The binder, a nanobody, covers a largely hydrophobic patch of helices, rimmed by loops and a short stretch of strand, on a DUF1993 domain-containing protein from Halieaceae.

Target sequence: MSLSFYDATVKPLIATIKNLQRVMKVGQRHITEQSLDEQALLNAQLFHDMFDLRTQIFAVQMLAGHQGALRIAGISPTATGAIESFADVDATLVTLLDDLKRIDAEAYEHRMNEPVQCDLPIGSAHFNTALEHMQQWVMPHTFFHVTTAYNILRHKGVPLGKSDFLGMVNMRLEK

Starting nanobody: QVQLVESGGGLVQPGRSLRLSCAASGYTISLAFMAWYRQAPGKQRELVASILDPLITFYADSVKGRFTISRDNGKNTVYLQMNSLKPEDTAVYYCNVRERNYWGQGTQVTVSS

All structures and binding outcomes here are computed, not measured. Numbering is sequential along each chain, with no antibody scheme, and residues are the binder's unless marked as the target's.

## Step 1: Position 33

Phe33 in CDR1 rests on target Phe58 and Met62, so what does leucine in its place do? Predicted affinity rises, and the mutation joins the parent sequence. Leucine keeps both contacts and may simply fit better, although binder Phe58 leaves target Met62.

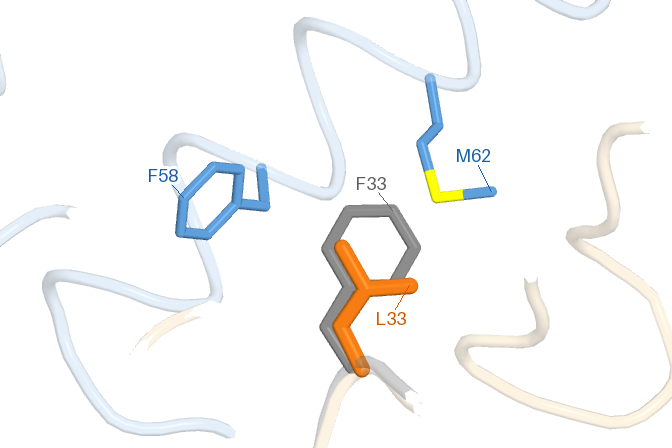
Leucine (orange) in place of Phe33 (gray), with target Phe58 and Met62 (blue). Here and below, any dashes link polar atoms that lie close in one sampled model; only those that persist from model to model count as bonds in the text.

## Step 2: Positions 57 and 99

Thr57 hydrogen-bonds to the backbone of target Asp119, while Glu99 in CDR3 touches target Arg54 and Phe58 and hydrogen-bonds to target Thr55. What follows from valine in place of Thr57 and alanine in place of Glu99? Predicted binding is stronger, and both are kept. Val57 makes a backbone hydrogen bond to target Gln67, and Ala99 retains the packing without the bond to target Thr55. Burying fewer polar atoms may help at either position.

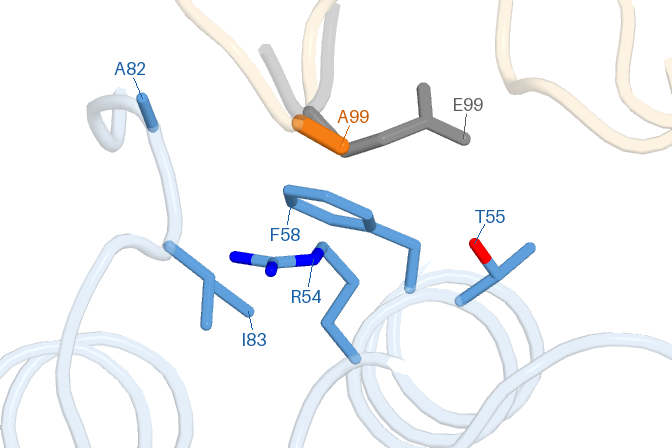
Alanine in place of Glu99, with target Arg54, Thr55 and Phe58.

## Step 3: Position 57

How does phenylalanine fare in place of Val57, whose backbone bonds to target Gln67? The modelled interaction gets weaker, so valine stays. The ring reaches target Asp119 and Leu120, but the bond disappears and Tyr59 leaves target Asp119, suggesting that the bulk displaces CDR2.

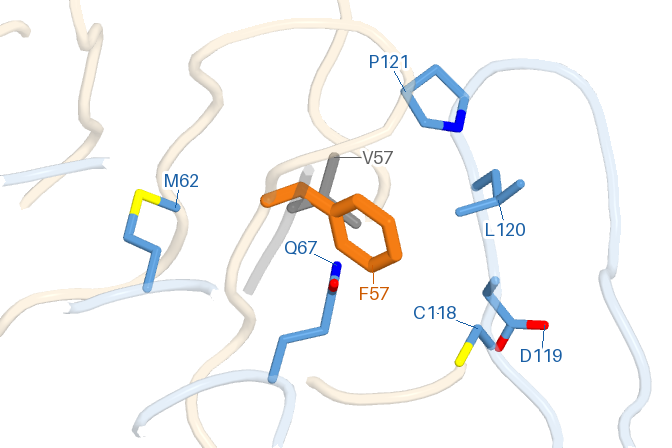
Phenylalanine in place of Val57, with target Gln67, Asp119 and Leu120.

## Step 4: Positions 30 and 54

Ser30 has no lasting partner, and Pro54 only grazes target Leu120, Pro121 and Ile122. What about arginine in place of Ser30 and valine in place of Pro54? Predicted binding is about the same, and the parent sequence stands. Arg30 meets target Asp49, Val54 target Ile122 and Val57 target Leu120, perhaps offset by binder Phe58 leaving target Pro77.

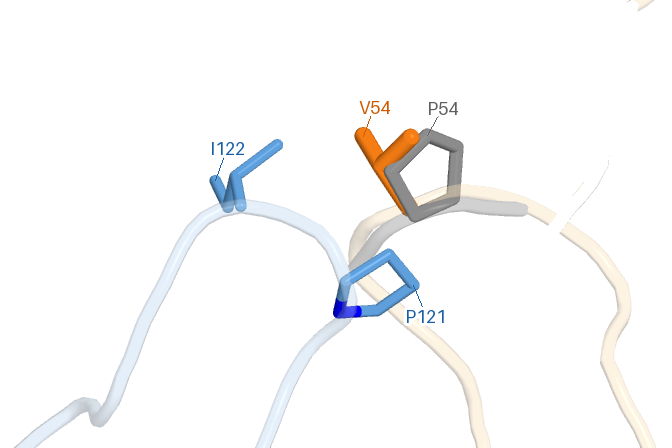
Valine in place of Pro54, with target Pro121 and Ile122.

## Step 5: Positions 52 and 58

In CDR2, Leu52 lies against target Phe51 and Ala59, and binder Phe58 against target His66 and Pro77. What comes of lysine in place of Leu52 and tyrosine in place of Phe58? The predicted loss is large, and neither is kept. No reliable binding arrangement emerges. Burying lysine's charge is a plausible cause, though this step cannot separate the mutations.

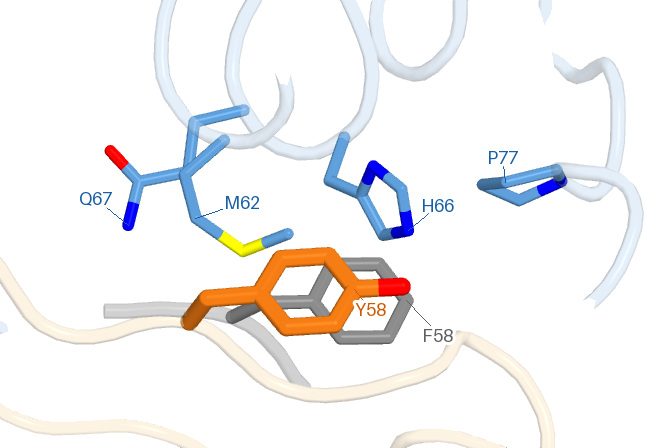
Tyrosine in place of binder Phe58, with target His66 and Pro77.

## Step 6: Position 99

Ala99 touches target Arg54 and Phe58, so what would threonine do in its place? It is predicted to be harmless but no help, and alanine remains. Threonine packs only against target Phe58, and its hydroxyl apparently adds little.

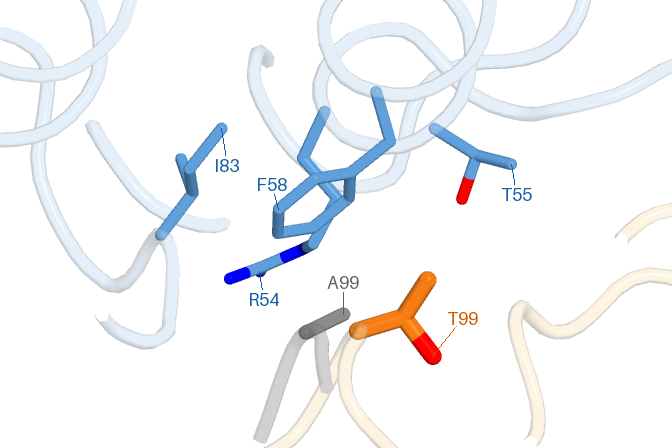
Threonine in place of Ala99, with target Arg54 and Phe58.

## Step 7: Positions 53 and 59

Asp53 brushes target Phe51, and Tyr59 leans on target Asp119. How do methionine in place of Asp53 and arginine in place of Tyr59 perform? Predicted affinity falls sharply, and both are dropped. Arg59 forms a salt bridge with target Asp119 and Met53 meets target Pro121, but Leu55 loses its backbone hydrogen bond to target Gln67. A shift in CDR2 may outweigh the added contacts.

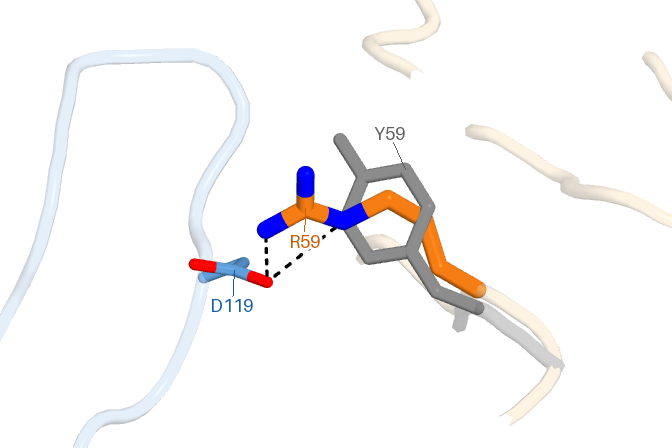
Arginine in place of Tyr59, with target Asp119.

## Step 8: Positions 52 and 99

What if isoleucine stands in place of both Leu52, on target Phe51 and Ala59, and Ala99, on target Arg54 and Phe58? The pair is predicted to be harmful and is discarded. Those contacts persist and Ile52 adds target Phe58 and Met62, but Arg98 loses its packing on target Phe58. The branched side chains may crowd that ring.

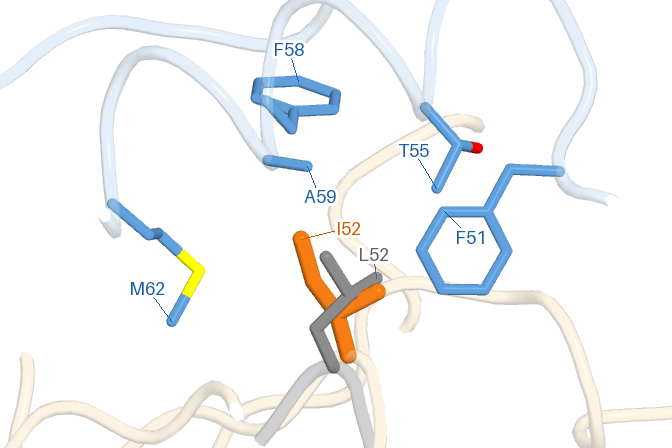
Isoleucine in place of Leu52, with target Phe51, Phe58, Ala59 and Met62.

## Step 9: Positions 31, 56 and 100

Leu31 covers target Asp49, Met50 and Phe51, Ile56 contacts target Met62, Leu63 and His141, and Arg100 sits near the similarly charged target Arg54. What happens with asparagine in place of Leu31, proline in place of Ile56 and tyrosine in place of Arg100? Predicted binding is far weaker, so the parent sequence holds. The binder cannot be placed with confidence. Losing hydrophobic packing probably outweighs any relief of repulsion.

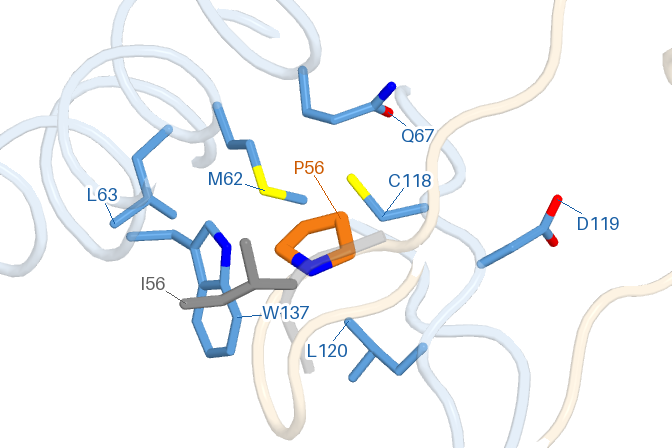
Proline in place of Ile56, with target Met62, Leu63 and Gln67.

## Step 10: Positions 33 and 52

How does valine do in place of both Leu33, on target Phe58 and Met62, and Leu52, on target Phe51 and Ala59? There is a predicted loss, and the leucines stay. Val33 loses target Met62, Val52 trades target Ala59 for Met62, and Arg98 loses its bond to the backbone of target Thr80. Valine may be too short at one or both sites.

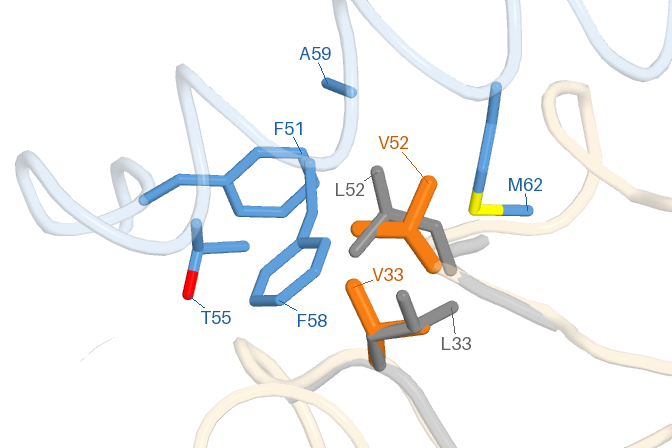
Valines in place of Leu33 and Leu52, with target Phe51, Phe58, Ala59 and Met62.

## Step 11: Position 52

What does serine alone do in place of Leu52, beside target Phe51 and Ala59? The modelled interaction gets much weaker, and serine is rejected. No dependable pose is found, likely because a small polar group leaves this hydrophobic spot unfilled.

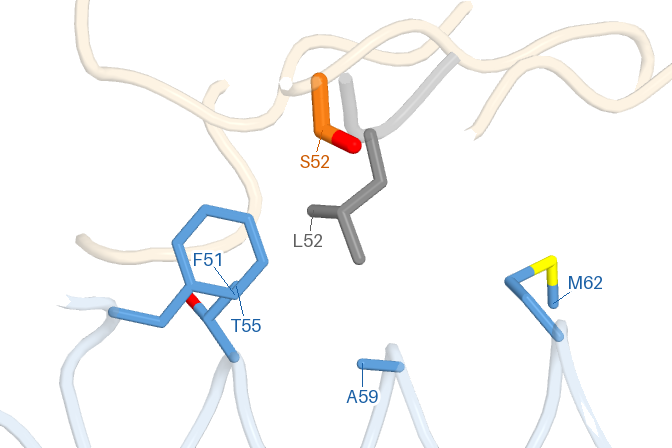
Serine in place of Leu52, with target Phe51 and Ala59.

## Step 12: Position 31

And serine in place of Leu31, which spans target Asp49, Met50 and Phe51? Predicted affinity falls, so leucine is retained. Serine touches only target Phe51, suggesting that covering this loop takes a larger side chain.

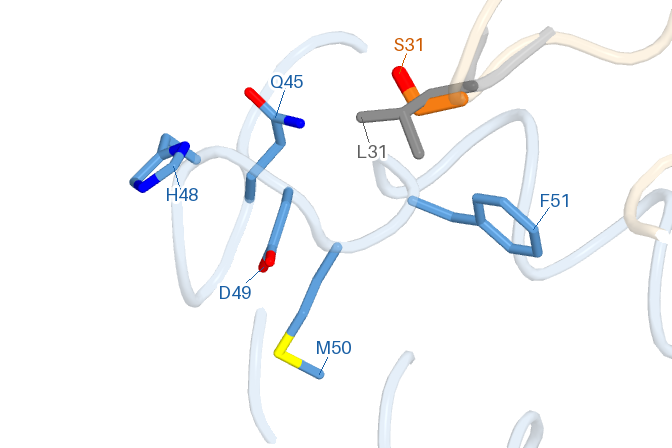
Serine in place of Leu31, with target Asp49, Met50 and Phe51.

## Step 13: Position 52

How does proline behave in place of Leu52, against target Phe51 and Ala59? It is predicted to be very harmful and is set aside. The binder's placement becomes uncertain. Proline lacks leucine's reach and a backbone NH, so it may disturb both packing and loop shape.

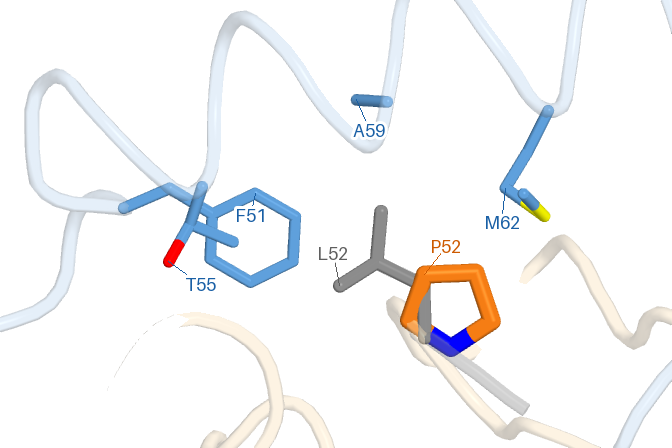
Proline in place of Leu52, with target Phe51 and Ala59.

## Step 14: Positions 52 and 55

Leu52 contacts target Phe51 and Ala59, while Leu55 touches target Trp137 and bonds through its backbone to target Gln67. What does phenylalanine in place of each bring? A large predicted loss rules the pair out. Phe52 adds target Thr55, Phe58 and Met62, and Phe55 adds target Ile122 but loses the hydrogen bond. Leu31 and Ile56 also shed contacts, as though the rings wedge their neighbours away.

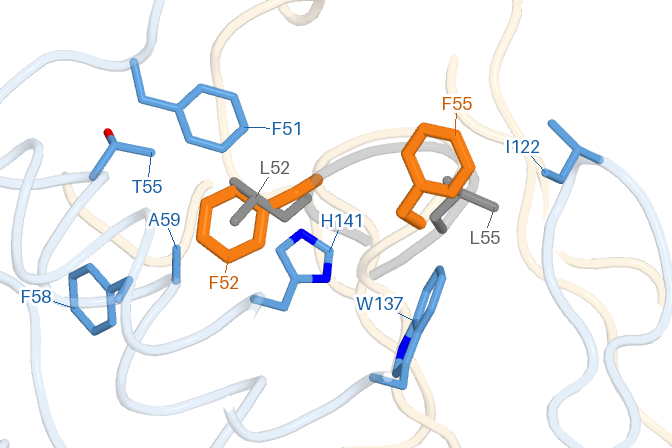
Phenylalanines in place of Leu52 and Leu55, with target Phe51, Ile122 and Trp137.

## Step 15: Positions 54, 58 and 98

Pro54 skims target Leu120 to Ile122, and binder Phe58 touches target His66 and Pro77. Arg98 lies on target Phe58 and hydrogen-bonds to target Thr80 and Gly81. What results from valine in place of both Pro54 and Arg98, with tyrosine in place of Phe58? The modelled interaction gets stronger, and all three enter the parent sequence. Val54 meets target Ile122, Tyr58 keeps the old ring's partners, Val98 packs against target Phe58 and Thr80, and Leu55 gains target His141. Compact nonpolar packing may repay the lost hydrogen bonds, but no single mutation can take the credit.

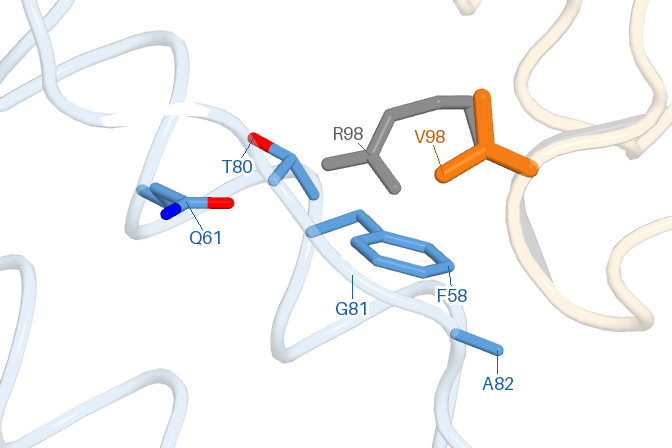
Valine in place of Arg98, with target Phe58, Thr80 and Gly81.

## Step 16: Positions 31, 52 and 98

Leu31 now touches target Asp49 and Phe51, Leu52 target Phe51, Thr55 and Ala59, and Val98 target Phe58 and Thr80. What about methionine in place of Leu31, histidine in place of Leu52 and isoleucine in place of Val98? Predicted affinity falls steeply, and none is adopted. The binder sits differently: Met31 has no stable contact, His52 keeps only target Phe51, and Ile98 meets target Arg54, Thr55 and Phe58. The polar histidine is a suspect, though it is not tested alone.

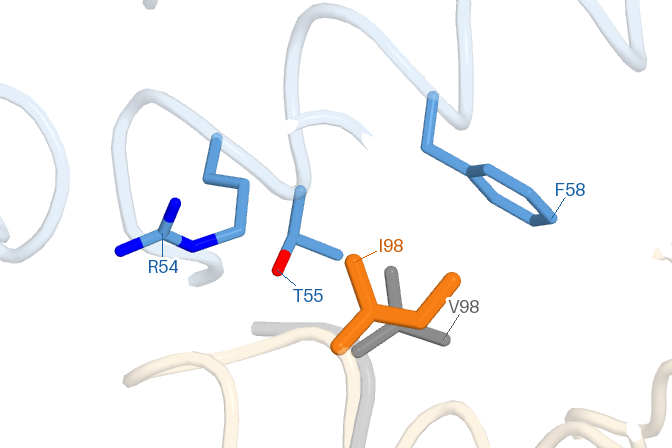
Isoleucine in place of Val98, with the old binder laid onto the new pose beside target Arg54, Thr55 and Phe58.

## Step 17: Positions 33 and 58

Leu33 rests on target Phe58 and Met62, and Tyr58 on target His66 and Pro77. Where do phenylalanine in place of Leu33 and valine in place of Tyr58 lead? Predicted binding is much weaker, and the parent sequence is unchanged. Phe33 keeps the same partners, but Val58 exchanges target Pro77 for target Met62 and Gln67, and Leu55 loses its backbone bond. Undoing step 1 and removing the ring at 58 may both contribute.

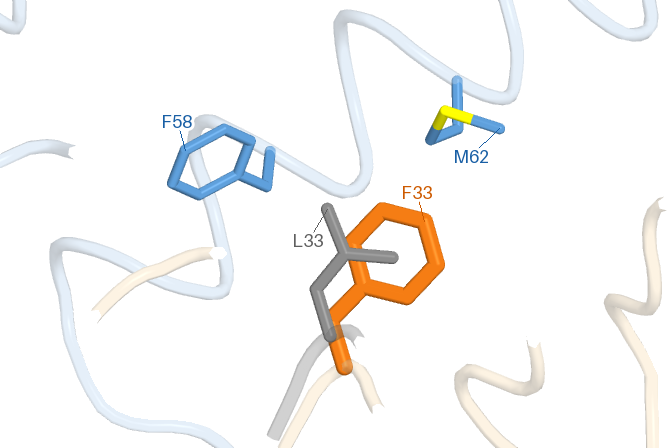
Phenylalanine in place of Leu33, with target Phe58 and Met62.

## What the predictions favor

The best design comes from step 15 and carries Leu33, Val54, Val57, Tyr58, Val98 and Ala99. Its interface is confidently modelled, and its predicted binding is far stronger than at the start.

Final sequence: QVQLVESGGGLVQPGRSLRLSCAASGYTISLALMAWYRQAPGKQRELVASILDVLIVYYADSVKGRFTISRDNGKNTVYLQMNSLKPEDTAVYYCNVVARNYWGQGTQVTVSS

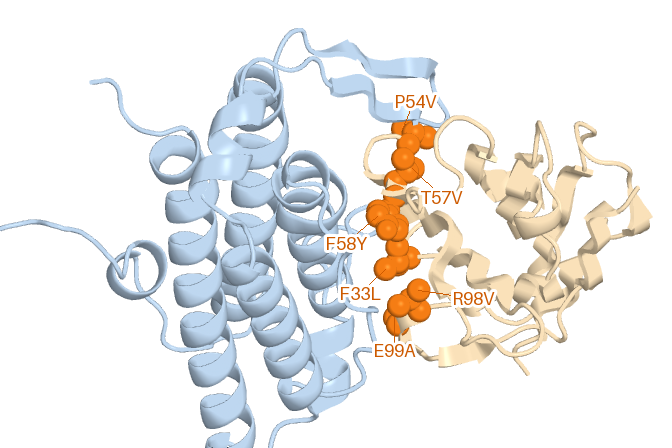
The final complex, with the target pale blue, the binder pale orange and side chains that differ from the start as orange spheres.

The predictions favor medium-sized aliphatic side chains over target Phe51, Phe58, Ala59 and Met62: leucine at binder positions 31, 33 and especially 52, alongside Ile56. They also favor Leu55 and Val57 with their backbones bonded to target Gln67, an aromatic ring at 58 against target His66 and Pro77, and compact residues at 98 and 99 around target Phe58. Several of these preferences rest on combined mutations.

They argue against replacing Leu52, since every variant that does so loses predicted affinity, and against serine at 31 or bulky rings at 55 and 57. Extra contacts, even a salt bridge, bring no predicted gain in the variants that give up a backbone bond to target Gln67.